# Mutational analysis of a nanobody against a methyltransferase domain

The site on this methyltransferase domain-containing protein, from an Acidobacteriota bacterium, poses a problem of mixed chemistry. Valines, prolines and phenylalanines lie among arginines and acidic residues, so a binder must cover nonpolar surface while accommodating nearby charges. All structures and binding effects described here came from computation rather than measurement.

Target sequence: MLRVTREELLDHDLGTEEEVRASLEDLWRINRRLGGVSSNLKLLERFFAKTGPHAVRVLDVGAGDARLARRLREKLAAQKIRADIVALDRRPSHLGMSVNGDRLPSVAADVFRLPFRNEAFDVVMCNLFFHHFSGETARDLLGRMADAAREAVLVNDLERHWLAYSFIRCARPFARSRITRHDGPASVRQAYTRPELEALVREAGFMLFETMRLSPFRWGLILWKA

Starting nanobody (VHH): QVQLQESGGGSVQAGGSLRLSCVASGSLSDGDMLDWYRQAPGKQRELVAGIFGEDRAIYGDFVKGRFTISRDNAKNTVYLQMDSLKPEDTAVYYCAALIIYDNGKVYDYWGHGTQVTVSS

Backbone model:
């Protein structure tokens, strides 16, 4: 299946506030049902297996309304690991409304111009975000995230596979938002295979990394900062 | 606009202790990243300690348990307790605050610095 880059409606905020909110709800449901929380925990567990459990400052790039990040913080806390997470998204409308004192610190910024000092975070992560970028832009993104990380960059994204595409196409009638019905298939067509990802990482100049299968149609990447 | 003012620097013999203070002109929140940096003559600035959230602290590798960062939100103050000081700790120490505002904007504020000198 050949990789095809397409514009996603959510990335450009091309909908009413109600449509954007509904699309963010659809994304949360997809993350829950397709192992979004469990796959990110698996990636974090691999990180902690090498580093030992410790408290971490985390930047979540492309966080949307940050529900996944809040859930990950809860799951880590149940394991006695504190994660202080900052949510970053390009669009302020995606960062959502505060939830009675449980809101994460939230930054509206361009991912290519992160407003942080180098190594401000122990871990920089993104989920279902990296597939939007290709070529030099994707390599530049890895570099920006790596500059902000002290220990590692963690990337969790879809693997491009015709079965995943077919499944998402068949699930379209159950999505609440027209944004999700459009963006779901586009995301699979934009996804990387693991060999493509590994080649891109080496081309970006990273030598200390590992990739892994997180679920049937998700890969994980850890870039190690020495 | 936030202003940061360091104090508590000075001269001390090796093995001694100092406590640095940094007072912010505005209210600090748990979402703000509060750090101490240092710069020795001819060297780049380096992270000494940082605090994020209520009491989550990180430290530069050279600290090796000798320093402790803390905060007092009621006084808008960040502290750096420095124990077992070595001559290599001689530097200008800077307070820095990365403030995240409700509109999602981020600003990085720096104090003027305070000199710490550790004699052999």
């Amino acid at each position: 299946m050949l990789r095809v880059t397409r514009e996603e409606l959510l990335d450009h905020d091309l909908g009413t506030e109600e449509e954007v909110r509904a699309s963010l709800e659809d994304l949360w449901r997809i993350n829950r049902r397709l192992g979004g929380v469990s796959s990110n925990l698996k990636l974090l567990e691999r990180f902690f297996a090498k580093t030992g459990p410790h408290a971490v400052r985390v930047l979540d790039v492309g966080a949307g309304d940050a529900r996944l990040a809040r859930r990950l913080r809860e799951k880590l806390a149940a394991q006695k690991i504190r994660a202080d997470i900052v949510a970053l998204d390009r669009r302020p409308s995606h960062l959502g409304m505060s939830v009675n004192g449980d809101r994460l610190p939230s930054v509206a910024a361009d991912v290519f111009r992160l407003p942080f000092r180098n190594e401000a975070f122990d871990v920089v992560m993104c989920n279902l975000f990296f597939h939007h970028f290709s070529g030099e832009t994707a390599r530049d993104l890895l570099g920006r995230m790596a500059d902000a990380a002290r220990e590692a960059v963690l990337v969790n994204d879809l693997e491009r596979h015709w079965l995943a595409y077919s499944f998402i196409r068949c699930a379209r009638p159950f999505a609440r938002s027209r944004i999700t019905r459009h963006d779901g298939p586009a995301s699979v067509r934009q996804a990387y295979t693991r060999p493509e990802l590994e080649a891109l990482v080496r081309e970006a100049g990273f030598m200390l990394f590992e990739t892994m299968r997180l679920s049937p149609f998700r890969w994980g990447l850890i870039l190690w900062k020495a | 606009q936030v202003q940061l003012q360091e104090s508590g620097g000075g001269s001390v013999q090796a093995g001694g202790s100092l406590r640095l203070s940094c007072v912010a002109s505005g209210s600090l929140s748990d979402g703000d990243m509060l750090d101490w940096y240092r710069q020795a003559p001819g060297k780049q600035r380096e992270l000494v300690a940082g605090i994020f959230g209520e009491d989550r602290a990180i430290y530069g590798d050279f600290v090796k348990g000798r320093f402790t960062i803390s905060r007092d939100n009621a006084k808008n103050t960040v502290y750096l307790q420095m124990d077992s000081l070595k001559p290599e700790d001689t530097a200008v120490y800077y307070c820095a605050a990365l403030i995240i505002y409700d509109n999602g904007k981020v600003y990085d504020y720096w104090g003027h610095g305070t000199q710490v000198t550790v004699s052999s």

Numbering is sequential along each chain, not by an antibody scheme. Initially, binder CDR2 lay near target R82 and D84, CDR3 covered target V86, V107 and F116, and binder D35, Y37, D108 and W110 surrounded target R117. Each step mutated the parent, meaning the best nanobody so far.

Step 1. V106A shortened a CDR3 valine that touched target V107 and P115. Its predicted effect on binding was favorable, and the variant became the parent. Alanine kept only the V107 contact, while binder M33, F52 and I100 gained contacts with target R57, V56 and P105, respectively, and F52 left target V86. The smaller residue may have let neighboring loops settle differently.

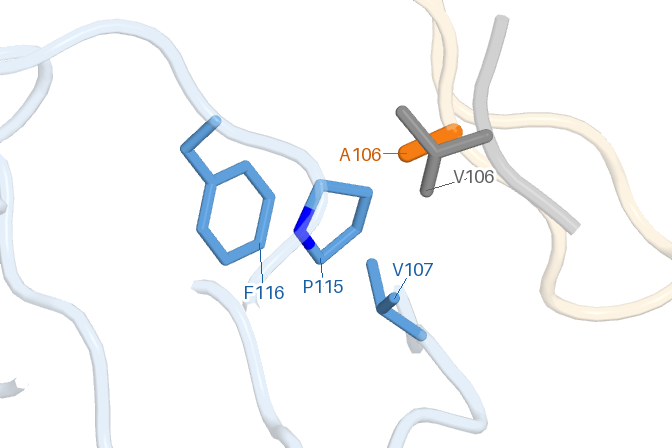
V106A beside target V107, P115 and F116, with the old side chain gray, the new one orange and target residues blue. These views use one predicted model apiece and draw its polar contacts as dashes; only those that persist from model to model count as bonds in the text.

Step 2. I100V trimmed a CDR3 isoleucine resting on target V86, P105 and V107. The variant was predicted to bind far less avidly than the parent and was discarded. It could not be placed reliably on the target, leaving its contacts unknown. Valine may have been too short to fill this nonpolar patch.

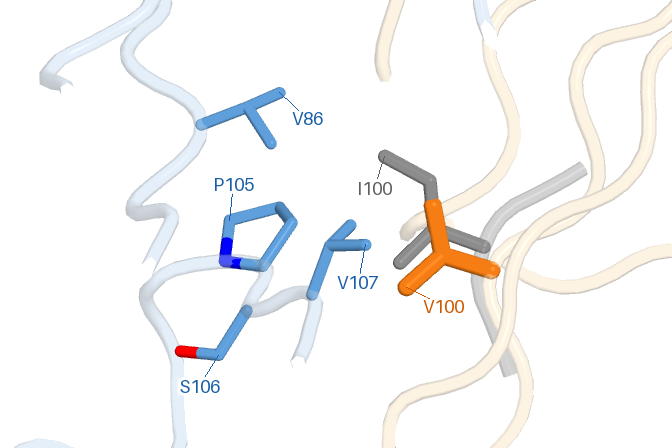
I100V near target V86, P105 and V107.

Step 3. D108S replaced a CDR3 aspartate that lay against target R117, forming a salt bridge with its side chain and a hydrogen bond with its backbone. The computed consequence was greatly weakened binding, and the parent was retained. No dependable binding geometry emerged, plausibly because neutral serine could not replace the charge pairing.

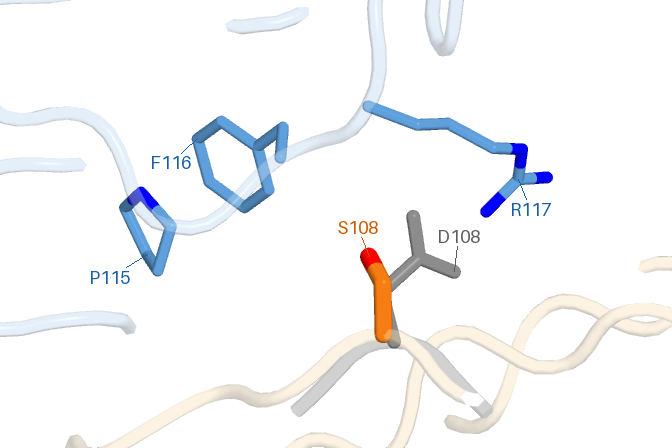
D108S near target P115, F116 and R117.

Step 4. F52M exchanged a CDR2 ring that contacted target V56, R57 and D84 for a flexible thioether. The change seemed to help predicted binding and was carried forward. Methionine met target D84, V86 and P105, while binder M33 gained contact with target A120 and binder R56 with target D84. Flexibility probably helped it fit the nonpolar surface.

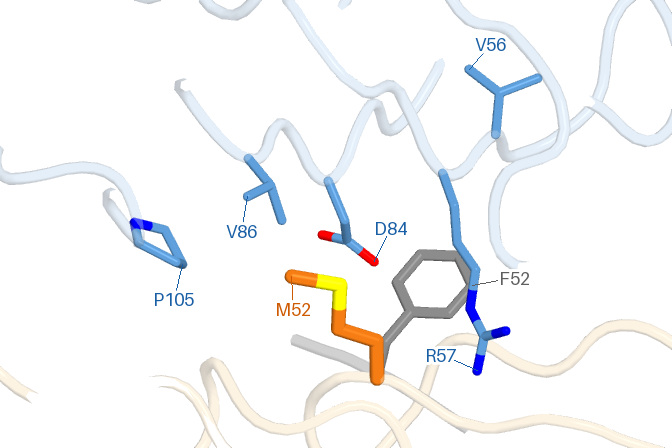
F52M among target V56, R57, D84, V86 and P105.

Step 5. I100F enlarged the isoleucine, which in this parent touched target V86 and V107. The computed effect on binding was neutral, so isoleucine stayed. Phenylalanine kept both contacts and reached target P105, suggesting that the position tolerated added bulk much better than its removal.

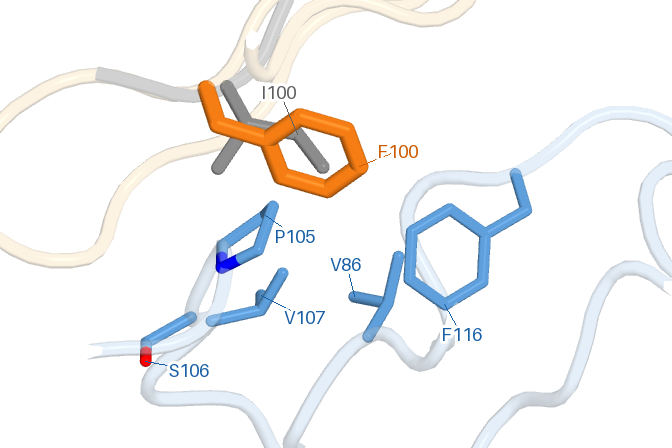
I100F beside target V86, P105, V107 and F116.

Step 6. I51L in CDR2 and A97S in CDR3 altered residues that only grazed target R57 and R117, respectively. The variant was expected to bind less avidly than the parent and was dropped. The backbone of binder L51 hydrogen-bonded to target R57, while binder S97 remained marginal. These contacts did not explain the loss, and neither mutation was tested alone.

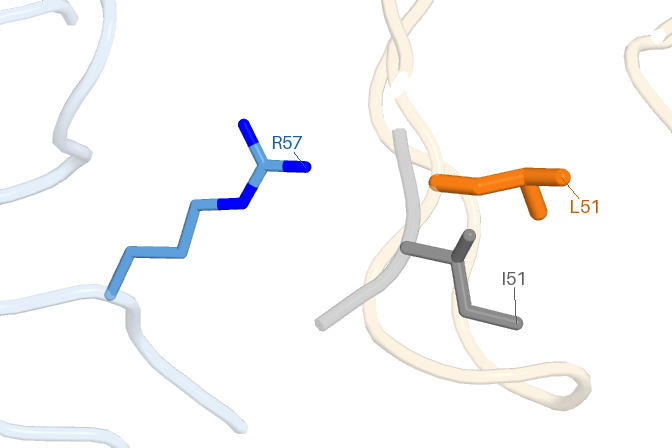
I51L beside target R57.

Step 7. D108T placed threonine where aspartate held target R117 by a salt bridge and a hydrogen bond. The predicted consequence was much weaker binding, and the parent stood. As with serine, no trustworthy complex was obtained, supporting the inference that a hydroxyl could not substitute for the carboxylate.

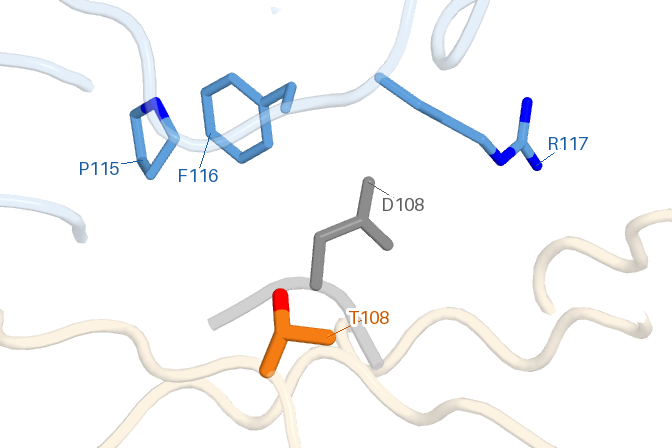
D108T near target P115, F116 and R117.

Step 8. D55E lengthened a CDR2 aspartate that had begun in a salt bridge with target R82 but now scarcely reached it. The change seemed to do nothing for predicted binding and was not kept. Glutamate made equally little contact, so its extra length apparently restored no useful pairing.

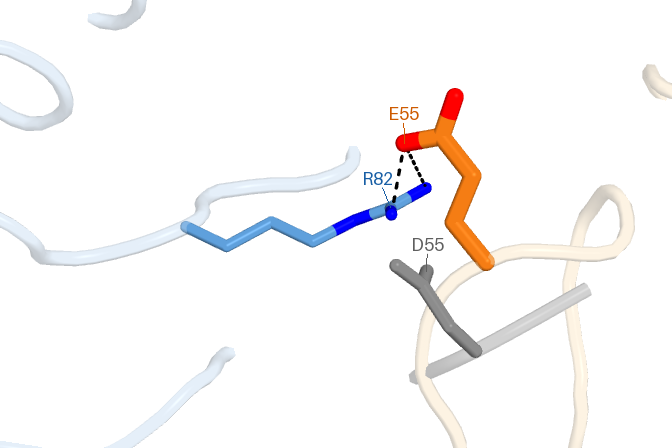
D55E beside target R82.

Step 9. D102L and G104S changed two CDR3 residues: an aspartate that brushed target R103 and a glycine hydrogen-bonded to target A108, backbone to backbone. The prediction was strongly unfavorable, and the pair was rejected. Serine preserved the backbone bond, while leucine found no consistent target contact. Losing a charge near an arginine or altering the loop's shape might have been responsible, but the mutations were not separated.

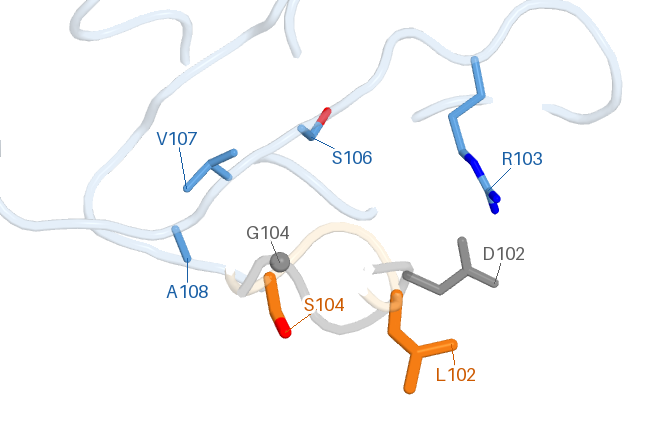
G104S and D102L near target R103, S106, V107 and A108.

Step 10. R56N replaced a CDR2 arginine that lay against target R82 and D84 and formed a salt bridge with the latter. The variant was predicted to bind more avidly and became the parent. Asparagine retained both contacts, with a hydrogen bond replacing the salt bridge. Relief of repulsion from target R82 may have outweighed the lost ion pair.

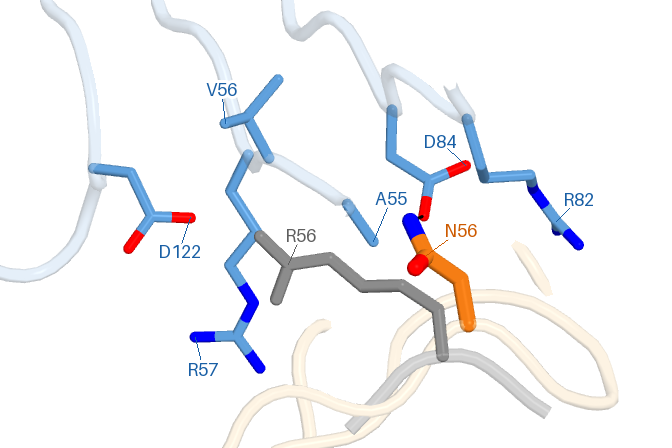
R56N near target A55, R57, R82 and D84.

Step 11. G104M added a long side chain to the glycine whose backbone bonded to target A108. The modelled consequence was preserved binding, and glycine was retained. Methionine kept that bond and touched target P92, L95, S106, V107 and A108 without evident benefit. Glycine therefore appeared dispensable, although this did not establish that serine had been harmless.

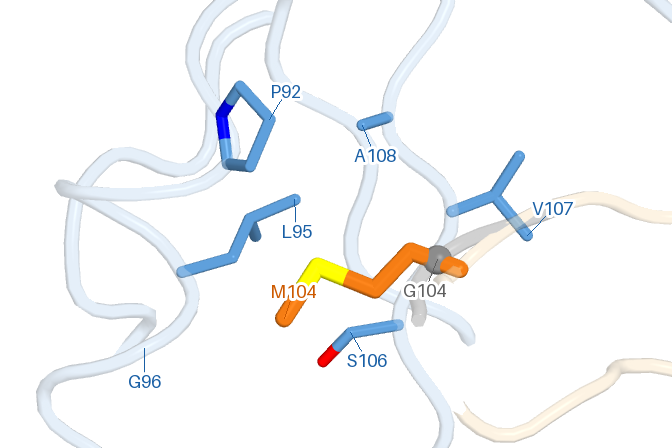
G104M among target P92, L95, S106, V107 and A108.

Step 12. M52K introduced a positive charge where methionine now contacted target D84 and P105. The change seemed to hurt predicted binding severely and was discarded. Lysine touched D84 without forming a salt bridge and lost P105, while binder M33 lost target A120. Partly burying an unpaired charge was a likely cost.

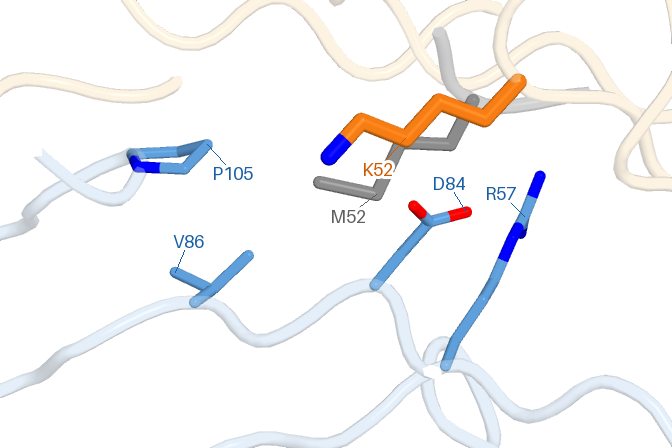
M52K near target R57, D84, V86 and P105.

Step 13. G31N and N56H replaced a CDR1 glycine at the edge of target P105 and the asparagine engaging target R82 and D84. The pair was computed to be neutral and was not adopted. Binder N31 rested on P105, and binder H56 hydrogen-bonded to both R82 and D84. The cost of removing water from these polar groups may have offset the added interactions.

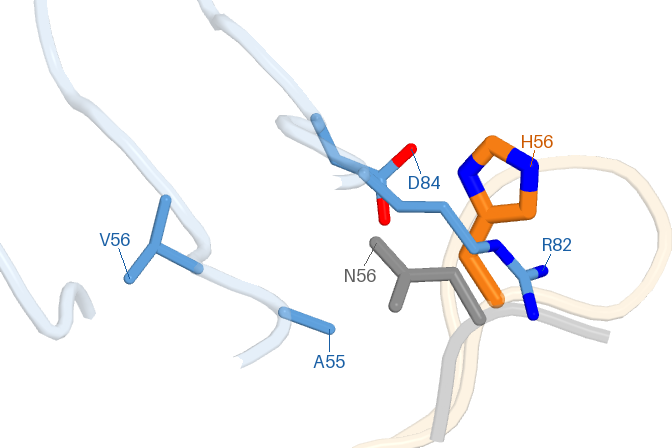
N56H beside target A55, V56, R82 and D84.

Step 14. G31E and D108I changed the glycine bordering target P105 and the aspartate paired with target R117. The variant was expected to bind far less avidly than the parent and was rejected. Its position on the target was uncertain. Loss of the aspartate was the likeliest cause, given steps 3 and 7, although G31E could have contributed.

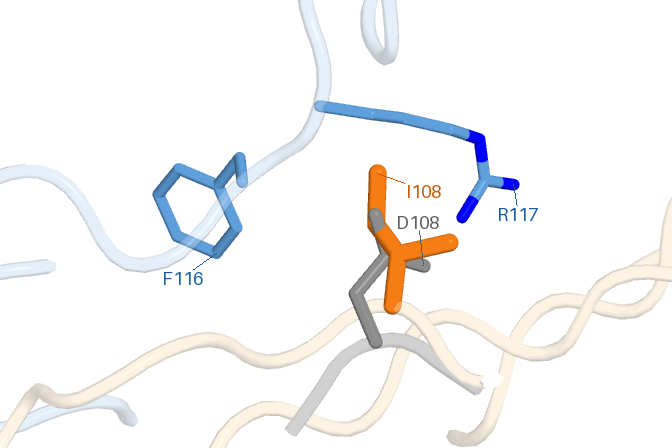
D108I, superimposed on the parent's pose, beside target F116 and R117.

Step 15. G31F and I58Y put aromatic rings in place of the glycine skirting target P105 and a CDR2 isoleucine touching target R57. The predicted consequence was strengthened binding, and both were kept. Binder F31 covered target L104 and P105. Binder Y58 contacted target A55, V56, R57 and D84, hydrogen-bonding to D84 and the V56 backbone. The backbone of binder A57 gained a hydrogen bond to target R82, while binder M33 lost target A120. Either ring, or both, could have supplied the gain.

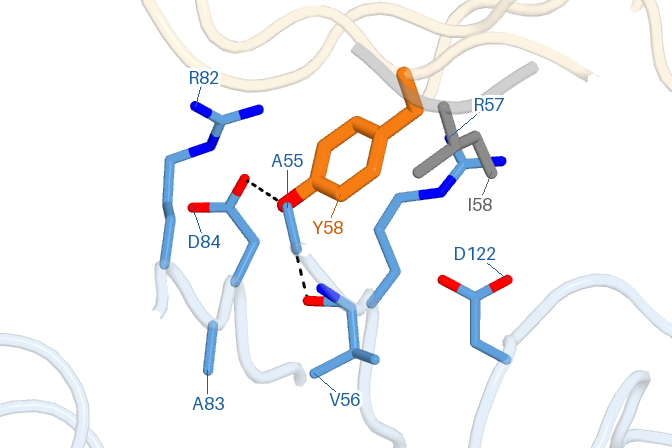
I58Y among target A55, V56, R57, R82 and D84.

The best design combined G31F, F52M, R56N, I58Y and V106A. It was predicted to bind far better than the starting nanobody, with a confidently modelled interface.

Final sequence: QVQLQESGGGSVQAGGSLRLSCVASGSLSDFDMLDWYRQAPGKQRELVAGIMGEDNAYYGDFVKGRFTISRDNAKNTVYLQMDSLKPEDTAVYYCAALIIYDNGKAYDYWGHGTQVTVSS

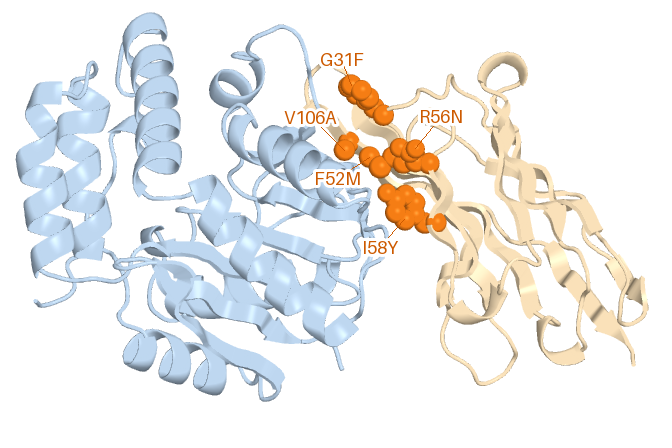
The final complex, with the target pale blue, the binder pale orange and side chains that differ from the start as orange spheres.

For this target, the predictions favored an aspartate at binder position 108, holding target R117 together with binder D35, Y37 and W110, which were not varied. They also favored isoleucine or phenylalanine at binder 100 over target V86 and V107, flexible nonpolar methionine at binder 52, small alanine at binder 106, and neutral polar asparagine at binder 56 beside target R82 and D84. Aromatic residues at binder 31 and 58 were favored as a pair, whereas extra contacts from binder 104 brought no advantage. The changes to avoid in the binder were removing the carboxylate at 108, shortening 100 and placing lysine at 52, along with the D102L/G104S pair and, less severely, I51L/A97S.